# A minibinder against an actinomycete O-acetyl-ADP-ribose deacetylase

## The starting design and how it sits

The starting design is an 86-residue minibinder that lays its first and third helices across loops and a helical patch on the target, a Macro domain O-acetyl-ADP-ribose deacetylase from Actinomycetes. Every structure and binding outcome here is predicted by computation, not measured.

Target sequence: MIVQGSGDLLDADVDALVNAVNCVGVMGKGLALQFKQRFPGYFAAYAAACAAGEVRLGQVHVVSLDRCFISFPTKGHFRSRSKLSDVASGLDDLVRVIDSLGLRSVAVPPLGAGLGGLSWADVEPLIAAKLGPLDATVLVYRPENAVRLGL

Starting binder: GPNYELWTVEELADAFAEMVNEYEDAEDPGSPEVRQDFLDKLRRLHAGMLGRRERALRDGMPEDEFALLIANIILVYKAIVEVESQ

On binder helix 1, Phe16, Ala17 and Val20 cover target Val26, and Asn21 hydrogen-bonds to the backbone of target Gly28. Binder Asp14, Glu24 and Asp25 form salt bridges with target Lys36, Lys75 and Lys29, respectively.

Binder helix 3 rests Leu68, Ile74 and Leu75 on an alanine-rich target helix, while binder Lys78 hydrogen-bonds to that helix's backbone. Side chains from all three binder helices surround target Phe78. Each round starts from the best design so far.

## Helix 3 and the acidic end of helix 1

Round 1 makes Asp25Leu and Leu75Tyr, and the predicted hold on the target is much looser. The variant has no reliable bound pose. Leucine cannot keep the salt bridge to target Lys29, and tyrosine may be too large for the spot against target Gly25, Ala47, Cons­ecutive Cys50 and Ala51. Either could be responsible, and the starting design stays.

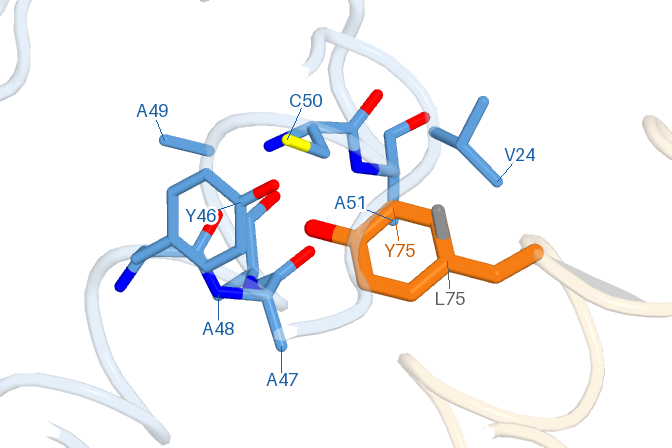
Leu75Tyr overlaid on the earlier pose near target Ala47, Cys50 and Ala51, with the old side chain gray, the new one orange and target residues blue. Only one of the repeated predictions is pictured each time, with dashes for its possible hydrogen bonds; a bond that most other predictions lack is treated as absent in the text.

Round 2, Glu82Phe, gives a gain in predicted affinity. Both side chains lie against target His77 and Phe78, but an aromatic ring plausibly suits those rings better than a carboxylate does. Phe82 is carried forward.

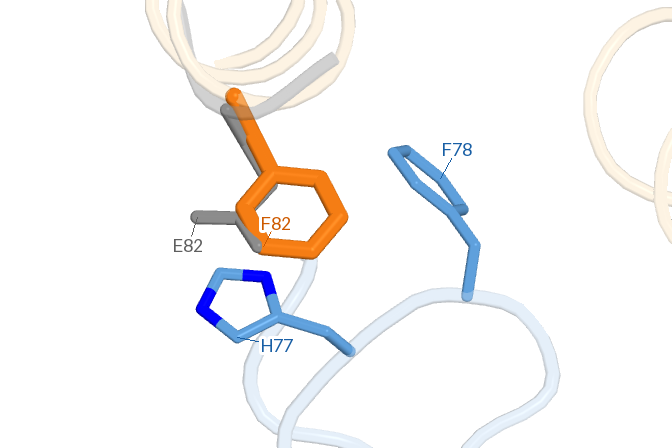
Glu82Phe beside target His77 and Phe78.

In round 3, Met49Leu with the reversion Phe82Glu keeps predicted binding about steady. Binder position 49 makes no lasting target contact, and Glu82 still meets target His77 and Phe78. Leu49 may offset the reversion, or the ring's advantage may be modest; the contacts do not settle it. Neither substitution is kept.

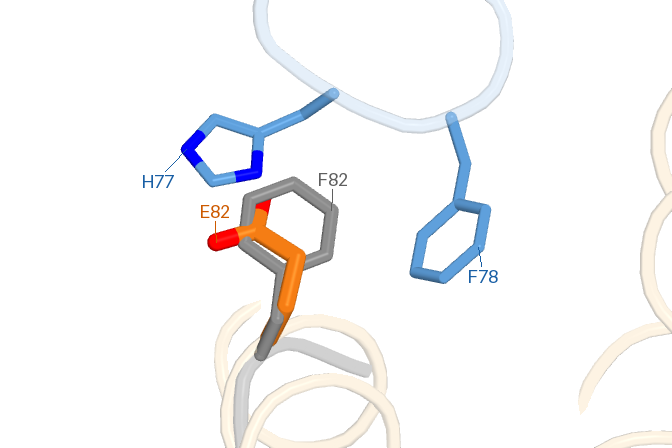
Phe82Glu beside target His77 and Phe78.

In round 4, Glu24Gln and Ala79Glu are predicted to make the design bind far worse. Gln24 trades the salt bridge to target Lys75 and the hydrogen bond to target Arg79 for contact with target Phe78. Glu79 hydrogen-bonds to target His77 but puts a charge against the Phe78 ring, which may be costly. Binder Phe82 loses that ring, and binder Ala17 loses target Val26.

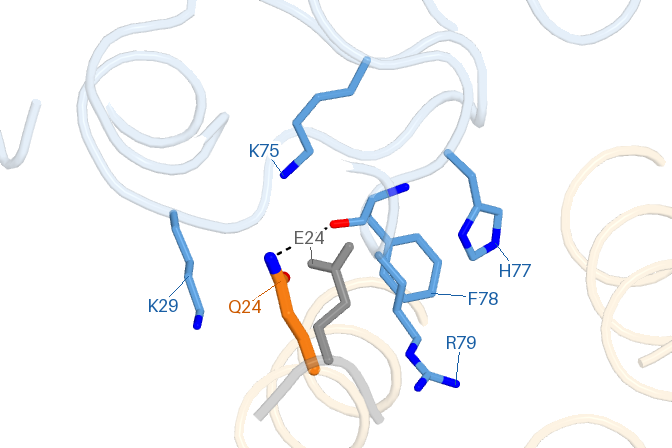
Glu24Gln near target Lys75, Phe78 and Arg79.

Round 5 pairs Glu24Gln with Ala71Tyr, and the modelled hold is much looser. No dependable pose emerges. Binder Ala71 sits against target Ala47, where a tyrosine probably lacks room, though its effect cannot be separated from that of Gln24.

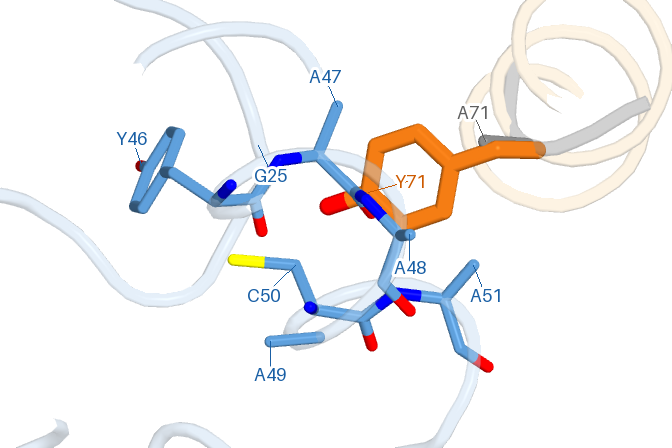
Ala71Tyr overlaid on the earlier pose near target Gly25, Ala47 and Ala51.

## Around target Val26, Gly28 and Phe43

Round 6, Ala17Asp with Phe82Glu, brings a large loss in predicted affinity. Asp17 stays against target Val26 and adds a salt bridge to target Lys36, while binder position 82 keeps its partners. The reversion also appears in the neutral round 3, so suspicion falls on Asp17: stripping water from a carboxylate beside valine may cost more than the bridge returns.

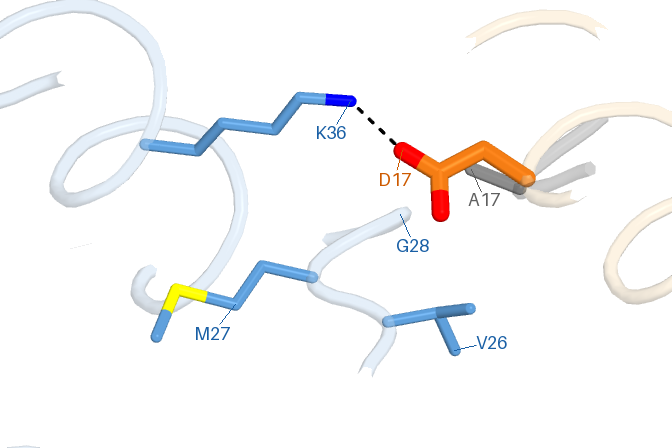
Ala17Asp near target Val26 and Lys36.

In round 7, Ala17Ile with Leu75Met sharply lowers predicted binding. Ile17 reaches target Lys36 as well as Val26, and binder Phe16 picks up target Val24. However, Met75 loses target Cys50 and binder Leu68 leaves target Ala44, suggesting that the new shapes disturb how the helices sit.

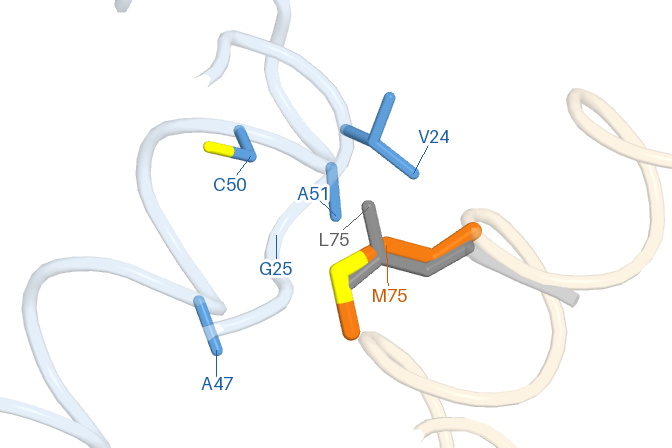
Leu75Met near target Gly25, Ala47, Cys50 and Ala51.

In round 8, Asn21Ser and Phe38Val are expected to make the design bind far worse. Ser21 loses the hydrogen bond to target Gly28 and only grazes target Lys29, while Val38 no longer reaches target Phe78. Both shorter side chains give up contact, so both may contribute.

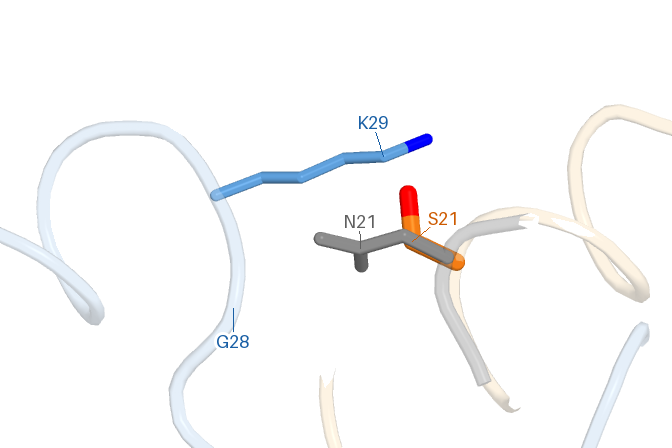
Asn21Ser beside target Gly28 and Lys29.

Round 9 makes Ala13Leu and Leu68Tyr, and the predicted hold is looser. Leu13, like the alanine, only brushes target Lys36 and Phe43. Tyr68 touches target Phe43 in addition to Ala44, but binder Ala17 comes off target Val26. The added bulk may shift the binder without improving its fit.

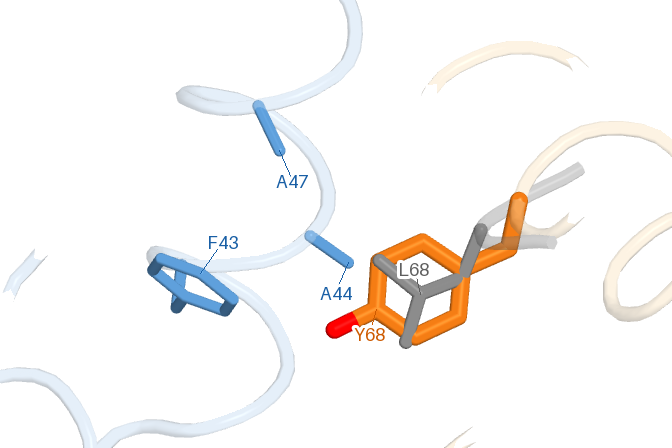
Leu68Tyr near target Phe43, Ala44 and Ala47.

Round 10, Val20Trp with Asn21Ser, shows a large loss in computed affinity. Trp20 meets target Val26 and Phe78 just as valine does, while binder Ala17 loses Val26. Ser21 again forfeits the bond to target Gly28, a plausible cause shared with round 8, although crowding by tryptophan may add to it.

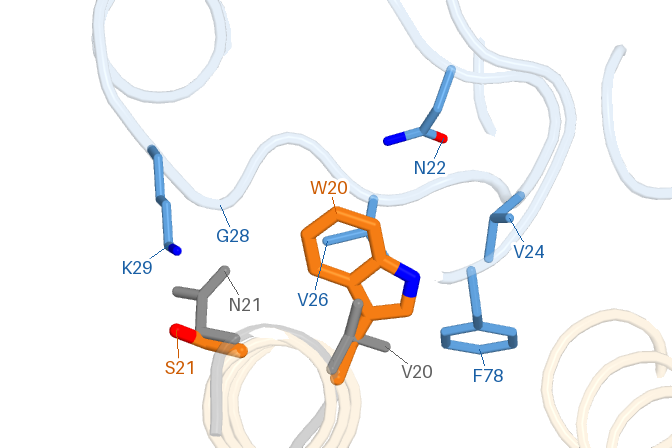
Val20Trp and Asn21Ser near target Val26, Gly28, Lys29 and Phe78.

## The target's Lys29 and Arg79 loops

In round 11, Glu24Tyr with Lys78Asn greatly lowers predicted binding. Tyr24 gives up the salt bridge to target Lys75, lies against target Lys29 and Arg79, and hydrogen-bonds to the backbone of target Leu115. Asn78 drops the lysine's bonds to the backbone of target Cys50 and Ala51, probably for lack of reach. Binder Ala17 and Val20 also lose target Val26.

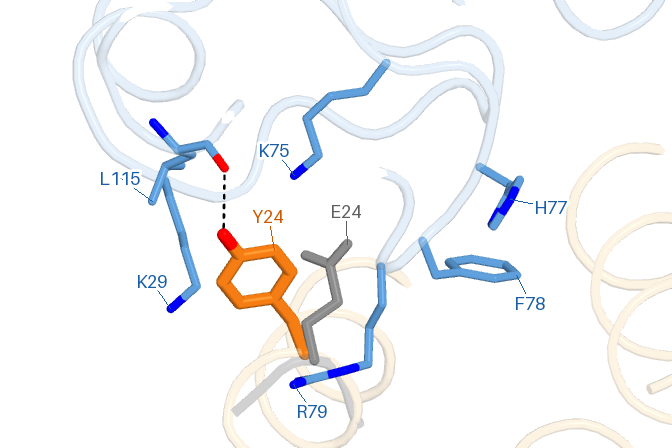
Glu24Tyr near target Lys29, Lys75, Arg79 and Leu115.

In round 12, Asn21His alone is predicted to make the design bind worse. Histidine keeps the hydrogen bond to target Gly28 and the packing against Gly28 and Lys29, so the contacts do not explain the loss. The smaller amide may simply fit this loop better.

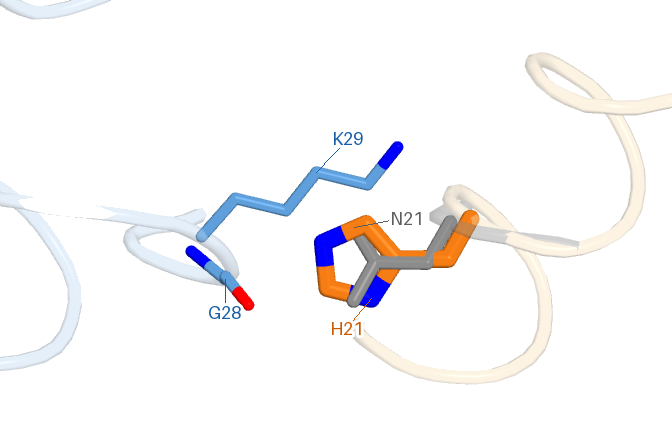
Asn21His beside target Gly28 and Lys29.

Round 13 makes Pro29Leu and Phe38Tyr, and the modelled hold is looser. Leu29 still rests on target Arg79, which gains a hydrogen bond from the backbone of binder Ala26. Tyr38 loses target Phe78, as Val38 does in round 8, hinting that both the size and the nonpolar tip of phenylalanine matter.

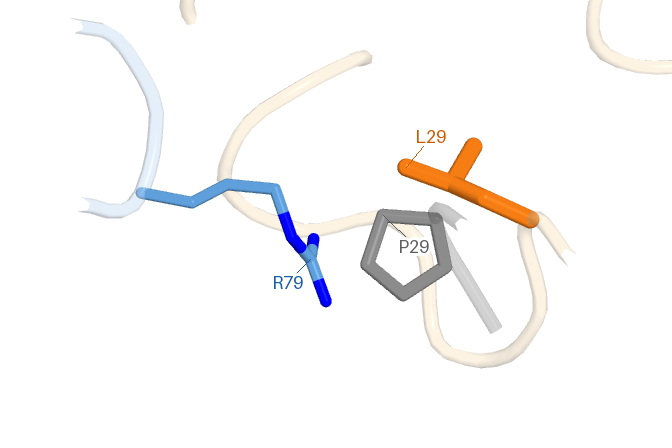
Pro29Leu beside target Arg79.

## The rim of the interface

Round 14, Glu10Met with Met19Ile, gives a gain in predicted affinity. Where Glu10 has no stable contact, Met10 lies against target Phe43, and binder Ala13 settles onto the same ring. Binder Ala17 and Val20 lose target Val26, and position 19 stays out of contact. Covering Phe43 with a flexible nonpolar chain is the likelier explanation, but Ile19 could help indirectly. Both are carried forward.

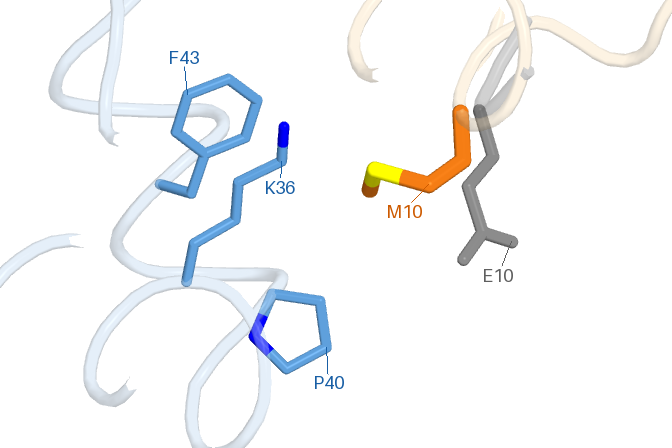
Glu10Met near target Lys36, Pro40 and Phe43.

In round 15, Glu24Leu with Ile74Arg lowers predicted binding. Leu24 replaces polar links to target Lys75 and Arg79 with packing against target Phe78 and Arg79. Binder Tyr23 leaves Phe78 and hydrogen-bonds to Arg79. Arg74 still touches target Ala51, although a charged chain may suit that methyl group less well than isoleucine.

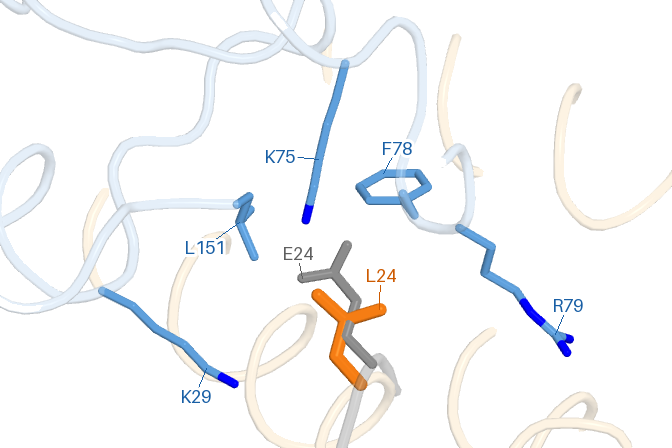
Glu24Leu near target Lys75, Phe78 and Arg79.

In round 16, Val34Thr is expected to make the design bind about the same. Neither residue at this helix 2 position holds a target contact, and the two are similar in shape. The best design so far keeps Val34.

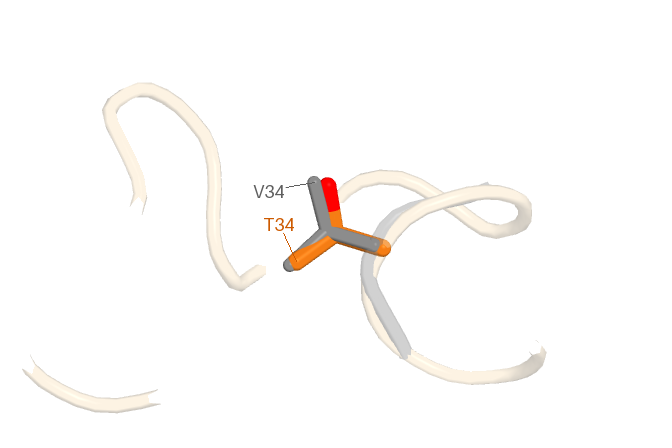
Val34Thr, with no target residue close enough to draw.

## Around target Phe78 and Val26

Round 17 makes Ile70Glu and Ala79Ser, and the predicted hold is tighter. Ser79 stays against target Phe78, while binder position 70 has no lasting contact before or after. Binder Ala17 and Val20 regain target Val26, and binder Val83 meets Phe78, suggesting that the binder sits more snugly. Neither substitution can be credited alone, and both are carried forward.

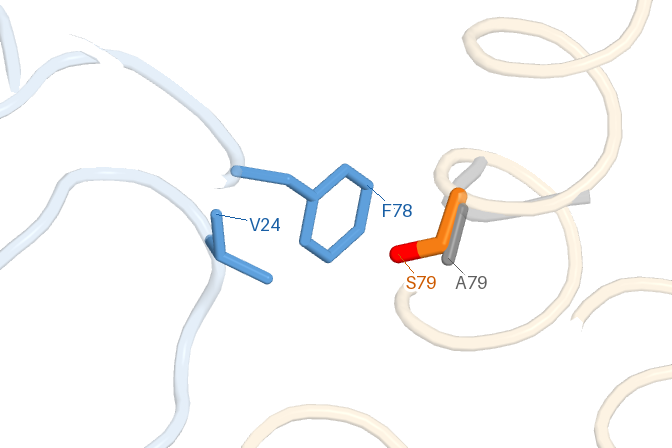
Ala79Ser near target Val24 and Phe78.

Round 18, Ala17Thr, brings a large loss in predicted affinity. Alanine fits against target Val26, whereas the threonine variant cannot be placed with confidence. Together with the aspartate and isoleucine variants, this single change suggests there is room for little more than a methyl group.

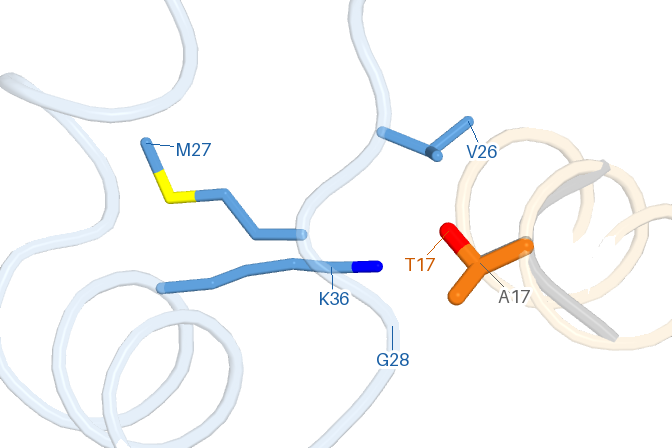
Ala17Thr overlaid on the earlier pose near target Val26, Gly28 and Lys36.

In round 19, Glu24Ile keeps predicted binding about steady. Ile24 rests on target Phe78 and gives up the links to target Lys75 and Arg79, and the packing gained in round 17 disappears. The new nonpolar contact may compensate, so the salt bridge appears dispensable, at least in this design. Glu24 stays.

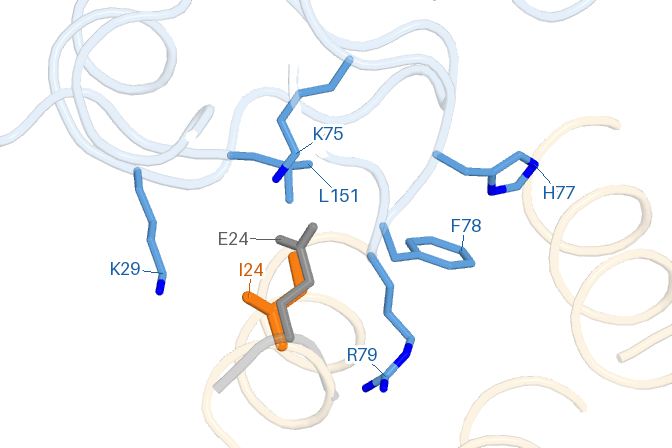
Glu24Ile near target Lys75, Phe78 and Arg79.

## The whole interface

The best design overall comes from round 17 and carries Glu10Met, Met19Ile, Ile70Glu, Ala79Ser and Glu82Phe. It is predicted to bind far better than the starting design, with a confidently modelled interface.

Final binder: GPNYELWTVMELADAFAEIVNEYEDAEDPGSPEVRQDFLDKLRRLHAGMLGRRERALRDGMPEDEFALLEANIILVYKSIVFVESQ

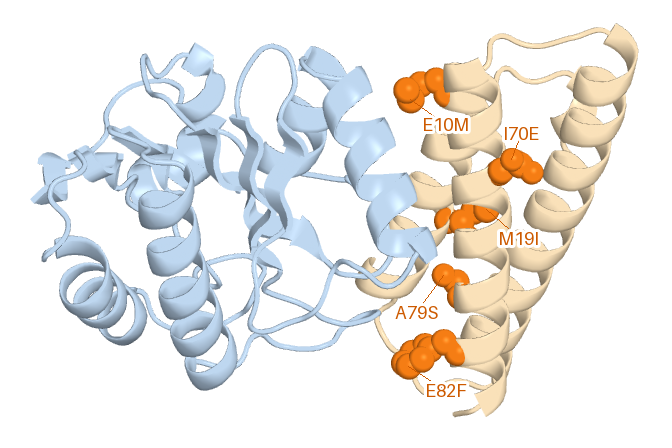
The final complex, with the target pale blue, the binder pale orange and side chains that differ from the start as orange spheres.

The predictions favor nonpolar cover for the target's aromatic rings. Binder Met10, Ala13 and Leu68 meet target Phe43, while binder Val20, Tyr23, Phe38, Phe82 and Val83 surround target Phe78. Binder position 79, next to that ring, seems to want something small, such as serine or alanine.

Where the target offers small residues and backbone, the predictions favor a close fit: binder Ala17 against target Val26, Asn21 bonded to target Gly28, and Ala71, Ile74 and Leu75 along the alanine-rich helix. The best design also retains binder Asp14 and Asp25 opposite target lysines, and binder Lys78 bonded to the backbone of target Ala51, though none of these is tested alone. Binder position 24 accepts glutamate or isoleucine.

The clearest things to avoid are a larger side chain at binder position 17 and replacing Asn21. Paired substitutions argue, less directly, against bulky aromatics at binder positions 20, 68, 71 and 75, glutamate at 79, and replacing Phe38. An added salt bridge or hydrogen bond does not by itself ensure better predicted binding.